The target was an OmpA-like domain-containing protein from Betaproteobacteria, possibly represented here by a single domain. The site lay on its helices and adjoining loops, and the binder was a nanobody of 113 residues.

Target sequence: MALAIQFEPNSSRVRPVSGPVLGTLVAAMQSPELKTSRFIIEGHADGRGAADRNLRLSQERADEVRLYLVALGVHPSRLRAVGKGASEPVRPGDPAAAENRRVRVVTVE

Starting nanobody sequence: DVQLQASGGGSVQAGGSLRLSCVASQNVSDFGLIGWYRQVPGSQRERVALIFFDNIFYAGSVEGRFTISRDNAKNSIYLQMNNLKPEDSAVYYCRAVRGGDYWGQGTQVTVSS

Backbone model:
């Protein structure tokens, strides 16, 4: 699922408006339906900028989200953070679209 | 590379107050999560109070009695503990999260009945 996580420009710093989204995600991950599941936290960038910068920044953003989920009570063994750069756009015909800048949560198993 | 130094613990009688302080080696406004945890020997470290971005959370057992705050100019995190009870006795640890997960050394709080 894609999350409306906002970051400071050119940064892995999550903006405070995104705090409630992370809290809701923790509640879902600890629900009876998902409590035994593991997850990949995918960072995605838009198509602006250099590919290696996008990959690094998307990884740092995924790592930062993972740190908050762990700090809010999700066991670290349940979470892996992966940056995808701009390689998997939601809107491939518009690589600069803001929708491509996202954090995606993928359930594993 | 982030260092947290906790202080302000001590011994008090039940009903008393203490203020814990935690000084960070960098600006506390940089952390998305800052908080206080406590641990009684033989138990897991438990969450007491958090500032998660602009949202504050308290454990039910301390709500109304404890107040978490921060002072960005002093790079400090505080826990004001009022109406202390013997079950509040523990080692208290401050925590900060941003790019890493950092913990202070802890400060002992002992509440006698």
């Amino acid at each position: 699922m894609a999350l409306a996580i906002q970051f400071e420009p050119n940064s892995s710093r999550v903006r405070p408006v995104s705090g409630p989204v992370l809290g809701t995600l923790v509640a879902a991950m600890q629900s009876p339906e998902l409590k035994t599941s593991r997850f990949i936290i995918e960072g995605h960038a838009d198509g602006r900028g250099a590919a290696d910068r996008n990959l690094r920044l998307s990884q740092e953003r995924a790592d930062e989200v993972r740190l908050y989920l762990v700090a809010l009570g999700v066991h670290p063994s349940r979470l892996r953070a992966v940056g995808k750069g701009a390689s998997e756009p939601v809107r491939p015909g518009d690589p600069a679209a803001a929708e491509n800048r996202r954090v995606r949560v993928v359930t594993v198993e | 590379d982030v260092q947290l130094q906790a202080s302000g613990g001590g011994s008090v009688q039940a009903g008393g107050s203490l203020r814990l302080s935690c000084v960070a080696s960098q600006n506390v406004s940089d952390f998305g999560l800052i908080g206080w945890y406590r641990q009684v020997p033989g138990s897991q470290r438990e969450r007491v109070a958090l500032i998660f971005f602009d949202n504050i959370f308290y454990a039910g057992s301390v709500e109304g009695r404890f107040t978490i705050s921060r002072d960005n100019a002093k790079n400090s995190i505080y826990l004001q503990m009022n109406n202390l009870k013997p079950e509040d006795s523990a080692v208290y640890y401050c925590r900060a999260v941003r790019g890493g997960d950092y913990w202070g050394q802890g400060t002992q709080v002992t509440v006698s009945s």

Residues are numbered sequentially along each chain rather than by an antibody scheme. All structures and effects on binding described here were inferred by computation, and none was measured.

On the target, Pro16, Gly19, Leu22, Tyr68, Ala71 and Leu72 formed a largely nonpolar surface, flanked by the charged Arg13 and Glu64. The starting nanobody covered this surface with Leu33 of CDR1, Phe52 and Phe53 of CDR2, and Val97 of CDR3. Its Asp30 and Arg98 formed salt bridges with target Arg13 and Glu64, respectively. Each round was compared with the parent, the best design up to that point, beginning with this one.

## Round 1: positions 52 and 100

Valine in place of Phe52, with leucine in place of Gly100, was strongly disfavored by the calculation. Phe52 had packed against target Gly19, Leu22, Tyr68 and Leu72, whereas Gly100 in CDR3 only grazed target Leu67. The variant could not be placed with confidence. Valine may have been too short for the patch, although the leucine could also have contributed.

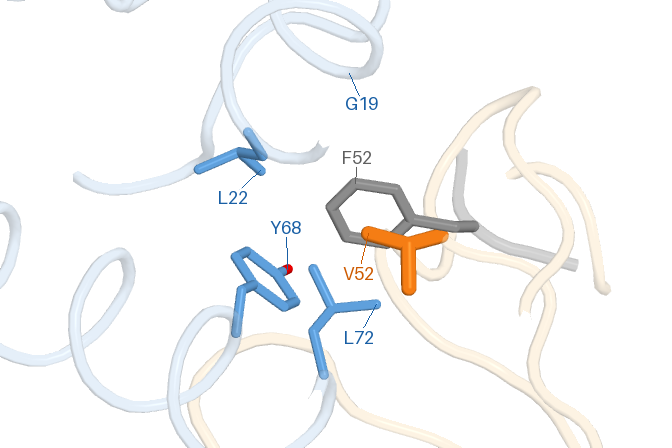
Valine in place of Phe52 near target Gly19, Leu22, Tyr68 and Leu72, with the old side chain gray, the new one orange and target residues blue. Throughout, dashed lines are the polar contacts of just the one model drawn; some don't hold up in repeat predictions, and the text doesn't count them.

## Round 2: positions 55 and 101

Tryptophan in place of Asn55 and asparagine in place of Asp101 were expected to reduce affinity greatly. Asn55 in CDR2 had brushed target Pro20, and the tryptophan lay against target Gly23. Position 101 in CDR3 remained peripheral. Despite new framework contacts, binder Arg98 lost its salt bridge to target Glu64, which may account for part of the decline.

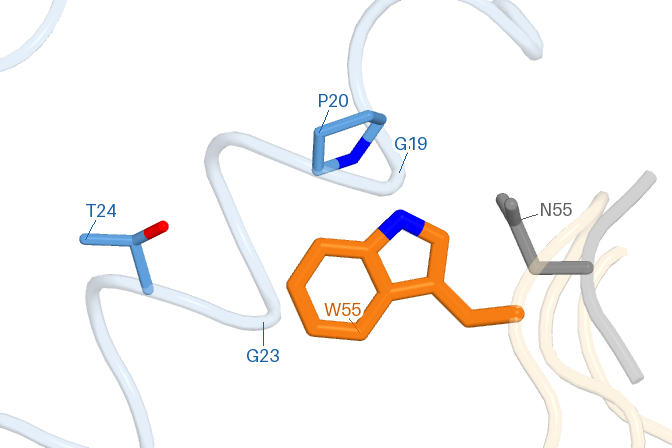
Tryptophan in place of Asn55, with target Gly19, Pro20, Gly23 and Thr24.

## Round 3: position 52

Leucine in place of Phe52 was predicted to be highly deleterious. It still reached target Leu22, Tyr68 and Leu72, but not Gly19. Neighboring CDR2 residues gained contacts, while the hydrogen bond from the binder Gly32 backbone to target Tyr68 disappeared, as did the Arg98 salt bridge. This single edit suggested that hydrophobicity alone was insufficient, and that a broad, flat ring suited the surface exposed at the target glycine.

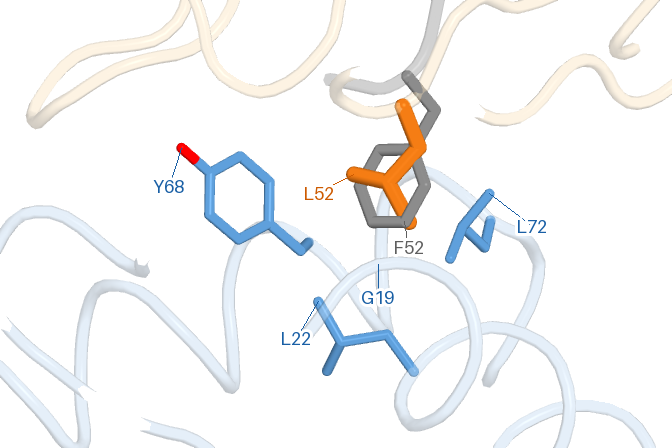
Leucine in place of Phe52, with target Gly19, Leu22, Tyr68 and Leu72.

## Round 4: positions 52 and 54

Methionine in place of Phe52, combined with tyrosine in place of Asp54, was expected to reduce affinity sharply. Asp54 in CDR2 had lain at the edge of target Pro16. No reliable binding arrangement emerged, so the edits could not be separated, but a third nonaromatic residue at position 52 had now accompanied a large decline.

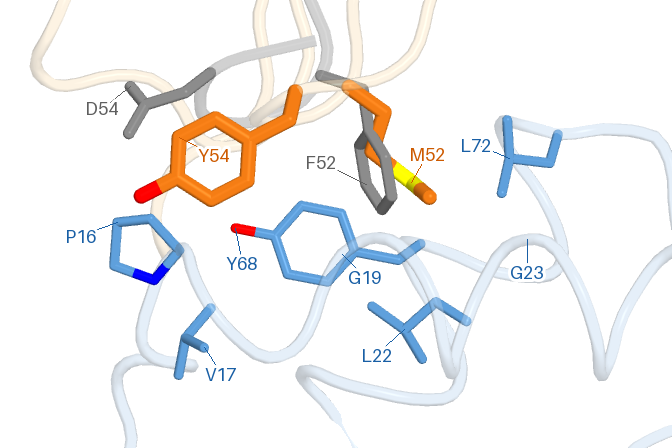
Methionine in place of Phe52 and tyrosine in place of Asp54, with target residues including Pro16, Gly19, Tyr68 and Leu72.

## Round 5: positions 52 and 98

Tryptophan in place of Phe52, with glycine in place of Arg98, was expected to enhance affinity. The tryptophan packed against target Gly19, Gly23 and Leu72 and hydrogen-bonded to the Gly19 backbone, which phenylalanine, lacking a ring NH, could not do. Framework Tyr37 and Arg47 also gained contacts around target Ala71 to Gly73.

The glycine gave up the salt bridge to target Glu64 and a hydrogen bond to Ser12, but removed a positive charge close to target Arg13. Either edit may have helped, and both entered the new parent.

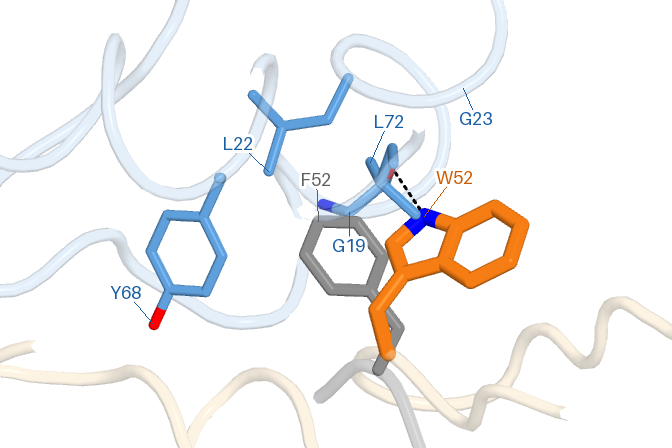
Tryptophan in place of Phe52, with target Gly19, Leu22, Gly23, Tyr68 and Leu72.

## Round 6: positions 30 and 33

Tryptophan in place of Asp30 and isoleucine in place of Leu33 were disfavored by the calculation. The tryptophan packed against target Arg13, replacing a backbone hydrogen bond. Isoleucine kept the leucine's contacts with target Tyr68 and Leu72 but missed Ala71, and the recently gained framework contacts were lost. Branching closer to the backbone may have fitted this helix less well.

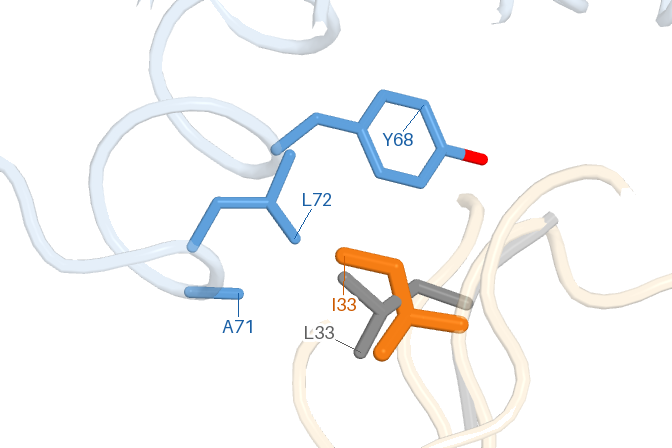
Isoleucine in place of Leu33, with target Tyr68, Ala71 and Leu72.

## Round 7: positions 31 and 33

Methionine in place of Phe31, together with isoleucine in place of Leu33, was predicted to be deleterious. Position 31 in CDR1 made only glancing contact, with target Arg13 before and Tyr68 afterward. Isoleucine again missed target Ala71, and framework contacts again dropped away. The repetition implicated the isoleucine, although it was never tested alone.

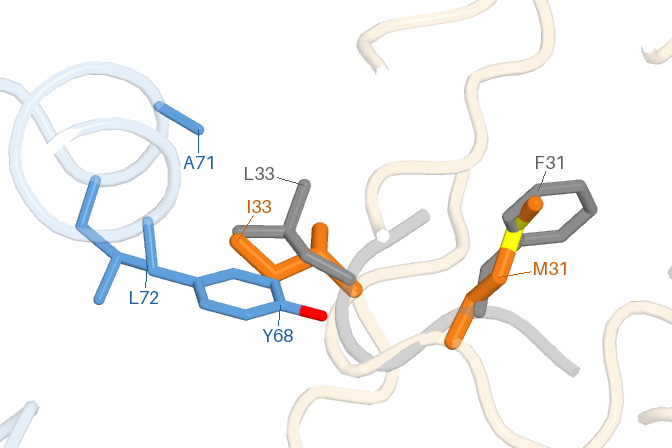
Isoleucine in place of Leu33 and methionine in place of Phe31, with target Tyr68, Ala71 and Leu72.

## Round 8: positions 52 and 98

Phenylalanine in place of Trp52 and lysine in place of Gly98 were expected to reduce affinity substantially. Phenylalanine resumed its original packing without the hydrogen bond to target Gly19, and binder Arg47 and Leu50 no longer packed against target Leu72. Lysine scarcely reached target Glu64, so it restored a positive charge without a salt bridge. The result supported the parent's pair without distinguishing between its members.

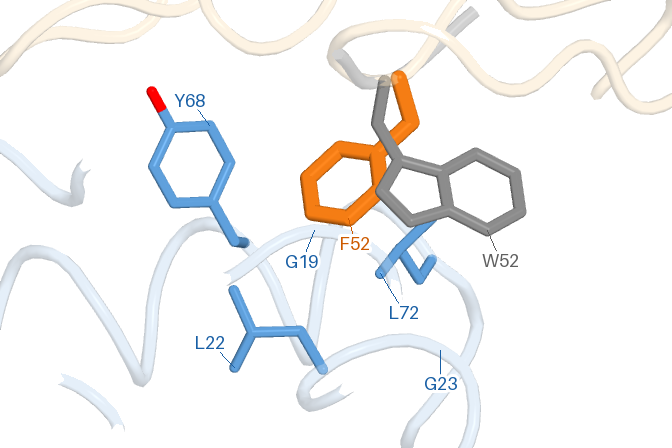
Phenylalanine in place of Trp52, with target Gly19, Leu22, Gly23, Tyr68 and Leu72.

## Round 9: positions 30 and 53

The calculation strongly disfavored threonine in place of Asp30 with glutamate in place of Phe53. The Asp30 backbone had bonded to target Arg13, and Phe53 had covered target Val14, Pro16, Gly19 and Tyr68. The variant's position on the target was uncertain. Burying a carboxylate against that nonpolar surface would be costly, making glutamate the likelier cause.

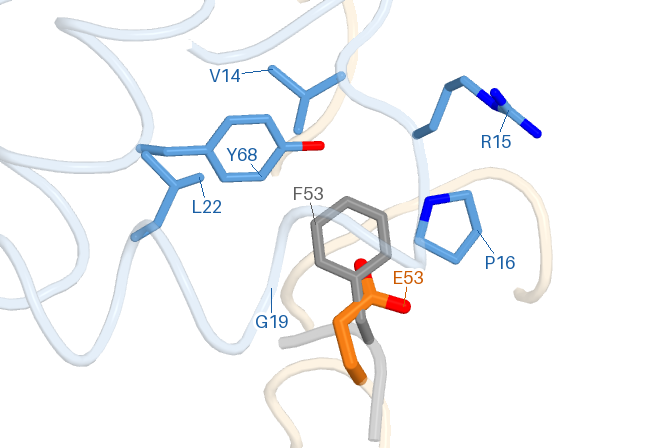
Glutamate in place of Phe53, with target residues including Val14, Pro16, Gly19 and Tyr68.

## Round 10: positions 32 and 95

Phenylalanine in place of both Gly32 and Arg95 was predicted to be severely deleterious. Position 32 exchanged its backbone hydrogen bond to target Tyr68 for packing against Arg13 and Val14, and binder Phe53 also lost contact with Tyr68. Position 95 in CDR3 still packed against target Ala71. A bulky ring at position 32 may have disturbed the fit around the tyrosine.

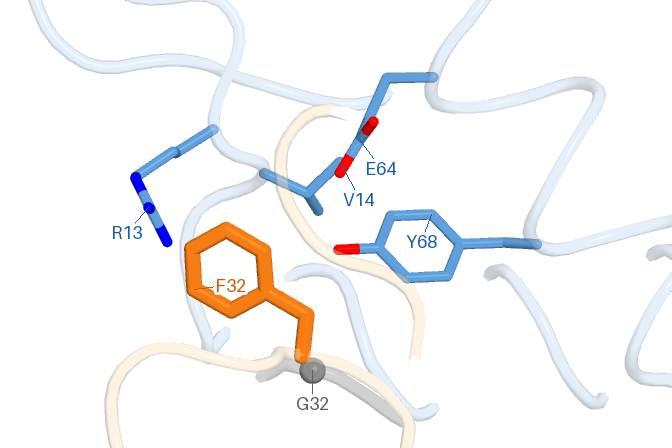
Phenylalanine in place of Gly32, with target Arg13, Val14, Glu64 and Tyr68.

## Round 11: positions 99 and 100

Serine in place of Gly99 and histidine in place of Gly100 were predicted to be neutral, and the parent was retained. Serine hydrogen-bonded to target Glu64, as the glycine backbone had done, while histidine only skimmed target Leu67. One polar contact apparently substituted for another.

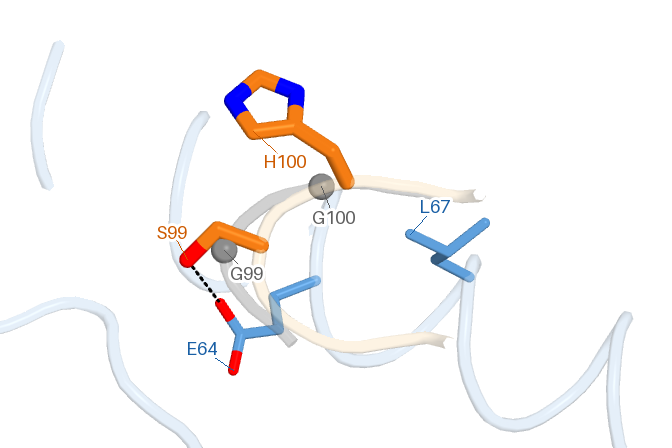
Serine in place of Gly99 and histidine in place of Gly100, with target Glu64 and Leu67.

## Round 12: positions 30 and 100

Tyrosine in place of Asp30, with tryptophan in place of Gly100, was expected to reduce affinity. Position 30 kept its backbone hydrogen bond to target Arg13, and position 100 remained at the margin of target Leu67. Neither ring added appreciable packing, and the contacts did not explain the decline.

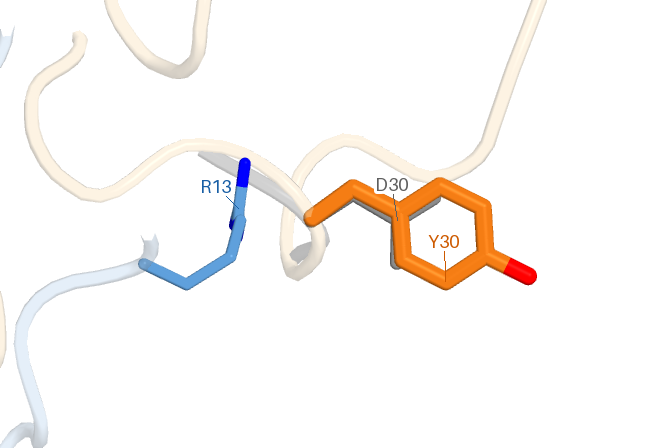
Tyrosine in place of Asp30, with target Arg13.

## Round 13: positions 50 and 53

Glutamine in place of Leu50 and glycine in place of Phe53 were disfavored by the calculation. Position 50 in CDR2 traded packing against target Leu72 for a hydrogen bond to the Ala71 backbone. Glycine retained none of the phenylalanine's contacts, and binder Arg47 lost its packing. One new hydrogen bond probably could not offset so much lost nonpolar contact.

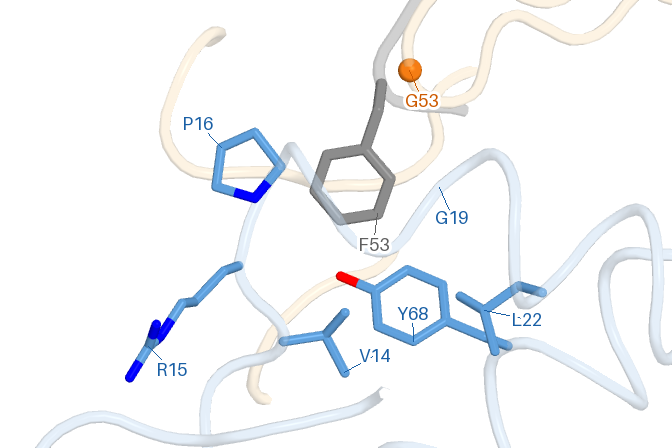
Glycine in place of Phe53, with target residues including Val14, Pro16, Gly19 and Tyr68.

## Round 14: positions 33 and 55

A large reduction in affinity was expected for aspartate in place of Leu33 with histidine in place of Asn55. Leu33 had rested on target Tyr68, Ala71 and Leu72, whereas Asn55 had been peripheral. The calculation gave no dependable complex, plausibly because aspartate introduced a charge against a hydrophobic helix face.

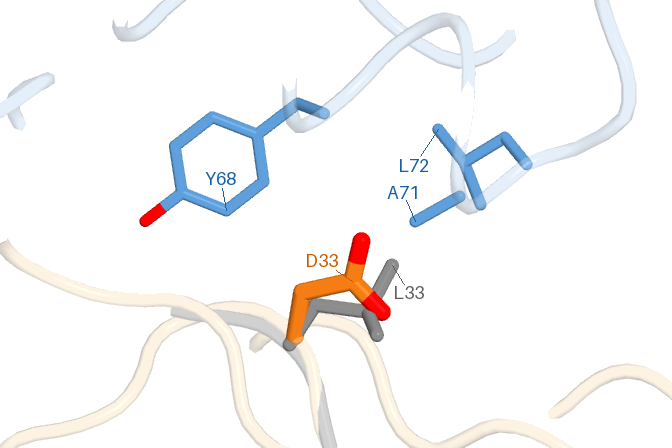
Aspartate in place of Leu33, laid onto the parent's pose, with target Tyr68, Ala71 and Leu72.

## Round 15: positions 30 and 56

Tryptophan in place of Asp30, with proline in place of Ile56, was predicted to be beneficial. The tryptophan replaced a backbone hydrogen bond with packing against target Arg13, a pairing that can allow a cation–π interaction. Position 56 made no persistent contact before or after, so proline may have acted through the shape of CDR2.

Binder Trp52 gained packing against target Leu22 and Tyr68, and Arg95 bonded to the target Ala71 backbone, although Leu33 lost its packing. Both edits entered the new parent. The same tryptophan had been disfavored alongside isoleucine in round 6, so credit could not be assigned to it alone.

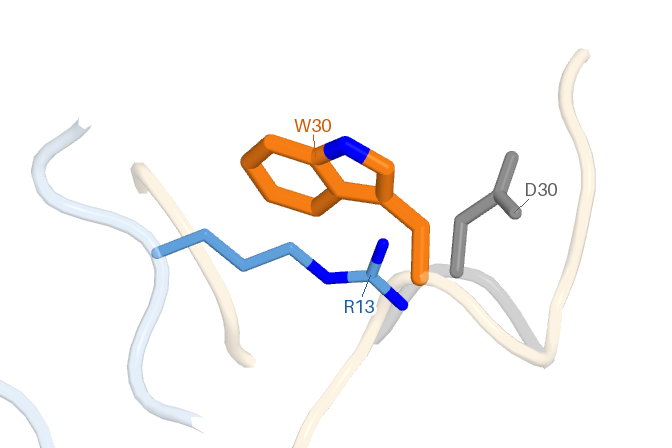
Tryptophan in place of Asp30, with target Arg13.

## Round 16: positions 31 and 101

Glycine in place of Phe31 and asparagine in place of Asp101 were strongly disfavored by the calculation. Position 31 stayed marginal, and asparagine moved into closer contact with target Leu67. However, binder Trp30 lost its packing against target Arg13, and Trp52 lost its bond to Gly19 and its contact with Tyr68. Glycine may have loosened CDR1, although the asparagine had also accompanied a large decline in round 2.

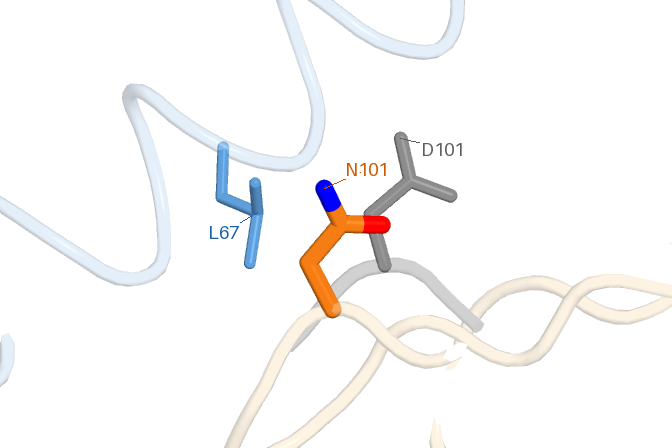
Asparagine in place of Asp101, with target Leu67.

## Round 17: position 31

Methionine in place of Phe31 was expected to enhance affinity, and the variant became the parent. Both side chains only grazed target Tyr68. Binder Phe53 lost packing against target Arg15, and Val97 lost a backbone hydrogen bond to Tyr68, so the contacts did not account for the gain. The result added to the suspicion that isoleucine had caused the decline in round 7, though the parents differed.

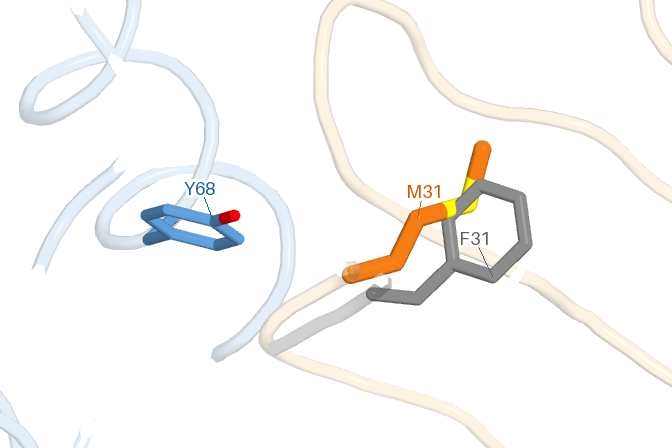
Methionine in place of Phe31, with target Tyr68.

## Round 18: position 53

Methionine in place of Phe53 was predicted to be neutral, leaving the parent unchanged. It preserved packing against target Val14, Pro16, Gly19 and Tyr68 while losing Leu22, and binder Asp54 gained contact with Pro16. A sizeable nonpolar side chain therefore seemed sufficient here, even without a ring.

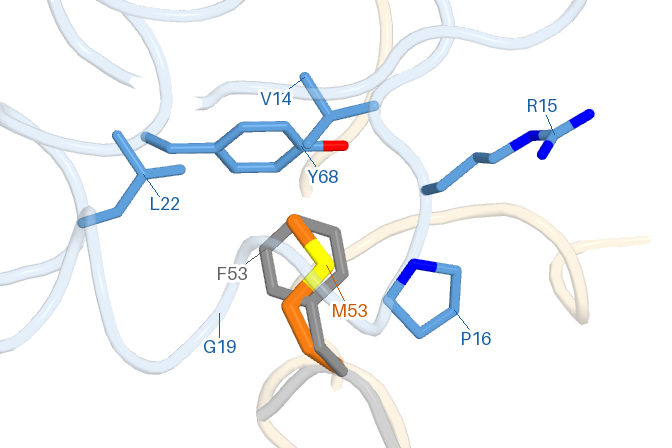
Methionine in place of Phe53, with target residues including Val14, Pro16, Leu22 and Tyr68.

## Round 19: positions 53 and 100

Proline in place of Phe53, with threonine in place of Gly100, was expected to reduce affinity markedly. Proline reached only target Pro16, and threonine had no lasting contact. The nanobody shifted, losing the hydrogen bonds from its Gly32 and Trp52 to target Tyr68 and Gly19. Proline was probably too compact and constrained to cover the surface.

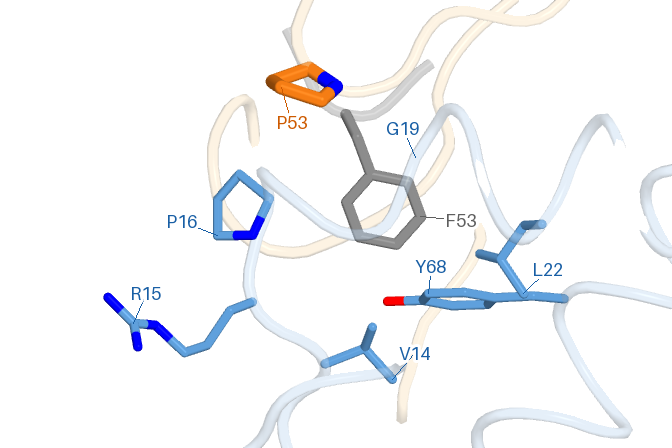
Proline in place of Phe53, with target residues including Val14, Pro16, Gly19 and Tyr68.

## The resulting design and its site

The best design was that of round 17, which carried Trp30, Met31, Trp52, Pro56 and Gly98. Its interface was modelled with confidence, and its predicted binding was far better than that of the starting nanobody.

Final nanobody sequence: DVQLQASGGGSVQAGGSLRLSCVASQNVSWMGLIGWYRQVPGSQRERVALIWFDNPFYAGSVEGRFTISRDNAKNSIYLQMNNLKPEDSAVYYCRAVGGGDYWGQGTQVTVSS

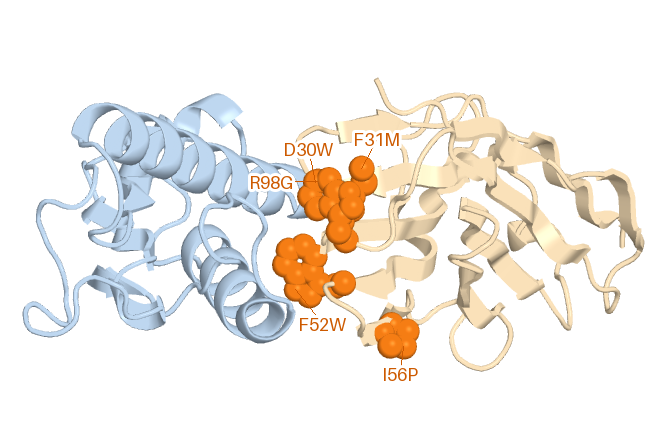
The whole final complex, with the target pale blue, the binder pale orange and side chains that differ from the start as orange spheres.

The predictions favored thorough coverage of the target's nonpolar surface by CDR2. Binder position 52 called for a large aromatic residue, best represented by tryptophan, which packed against target Gly19, Leu22, Tyr68 and Leu72 and bonded to the Gly19 backbone. Position 53 accepted phenylalanine or methionine across target Val14, Pro16 and Tyr68.

Around this core, the favored binder placed Trp30 against target Arg13 and Val97 against Leu67, Tyr68 and Ala71. The backbones of its Gly32 and Gly99 bonded to target Tyr68 and Glu64, while its Arg47 and Arg95 bonded to the backbones of target Leu72 and Ala71. Neither original salt bridge was needed, and methionine was preferred to phenylalanine at binder position 31.

The predictions argued against nonaromatic residues at binder position 52, glycine, proline or glutamate at 53, bulk at 32, isoleucine or aspartate at 33, and asparagine at 101. Apart from leucine at position 52, these cautions rested on paired edits and remained tentative.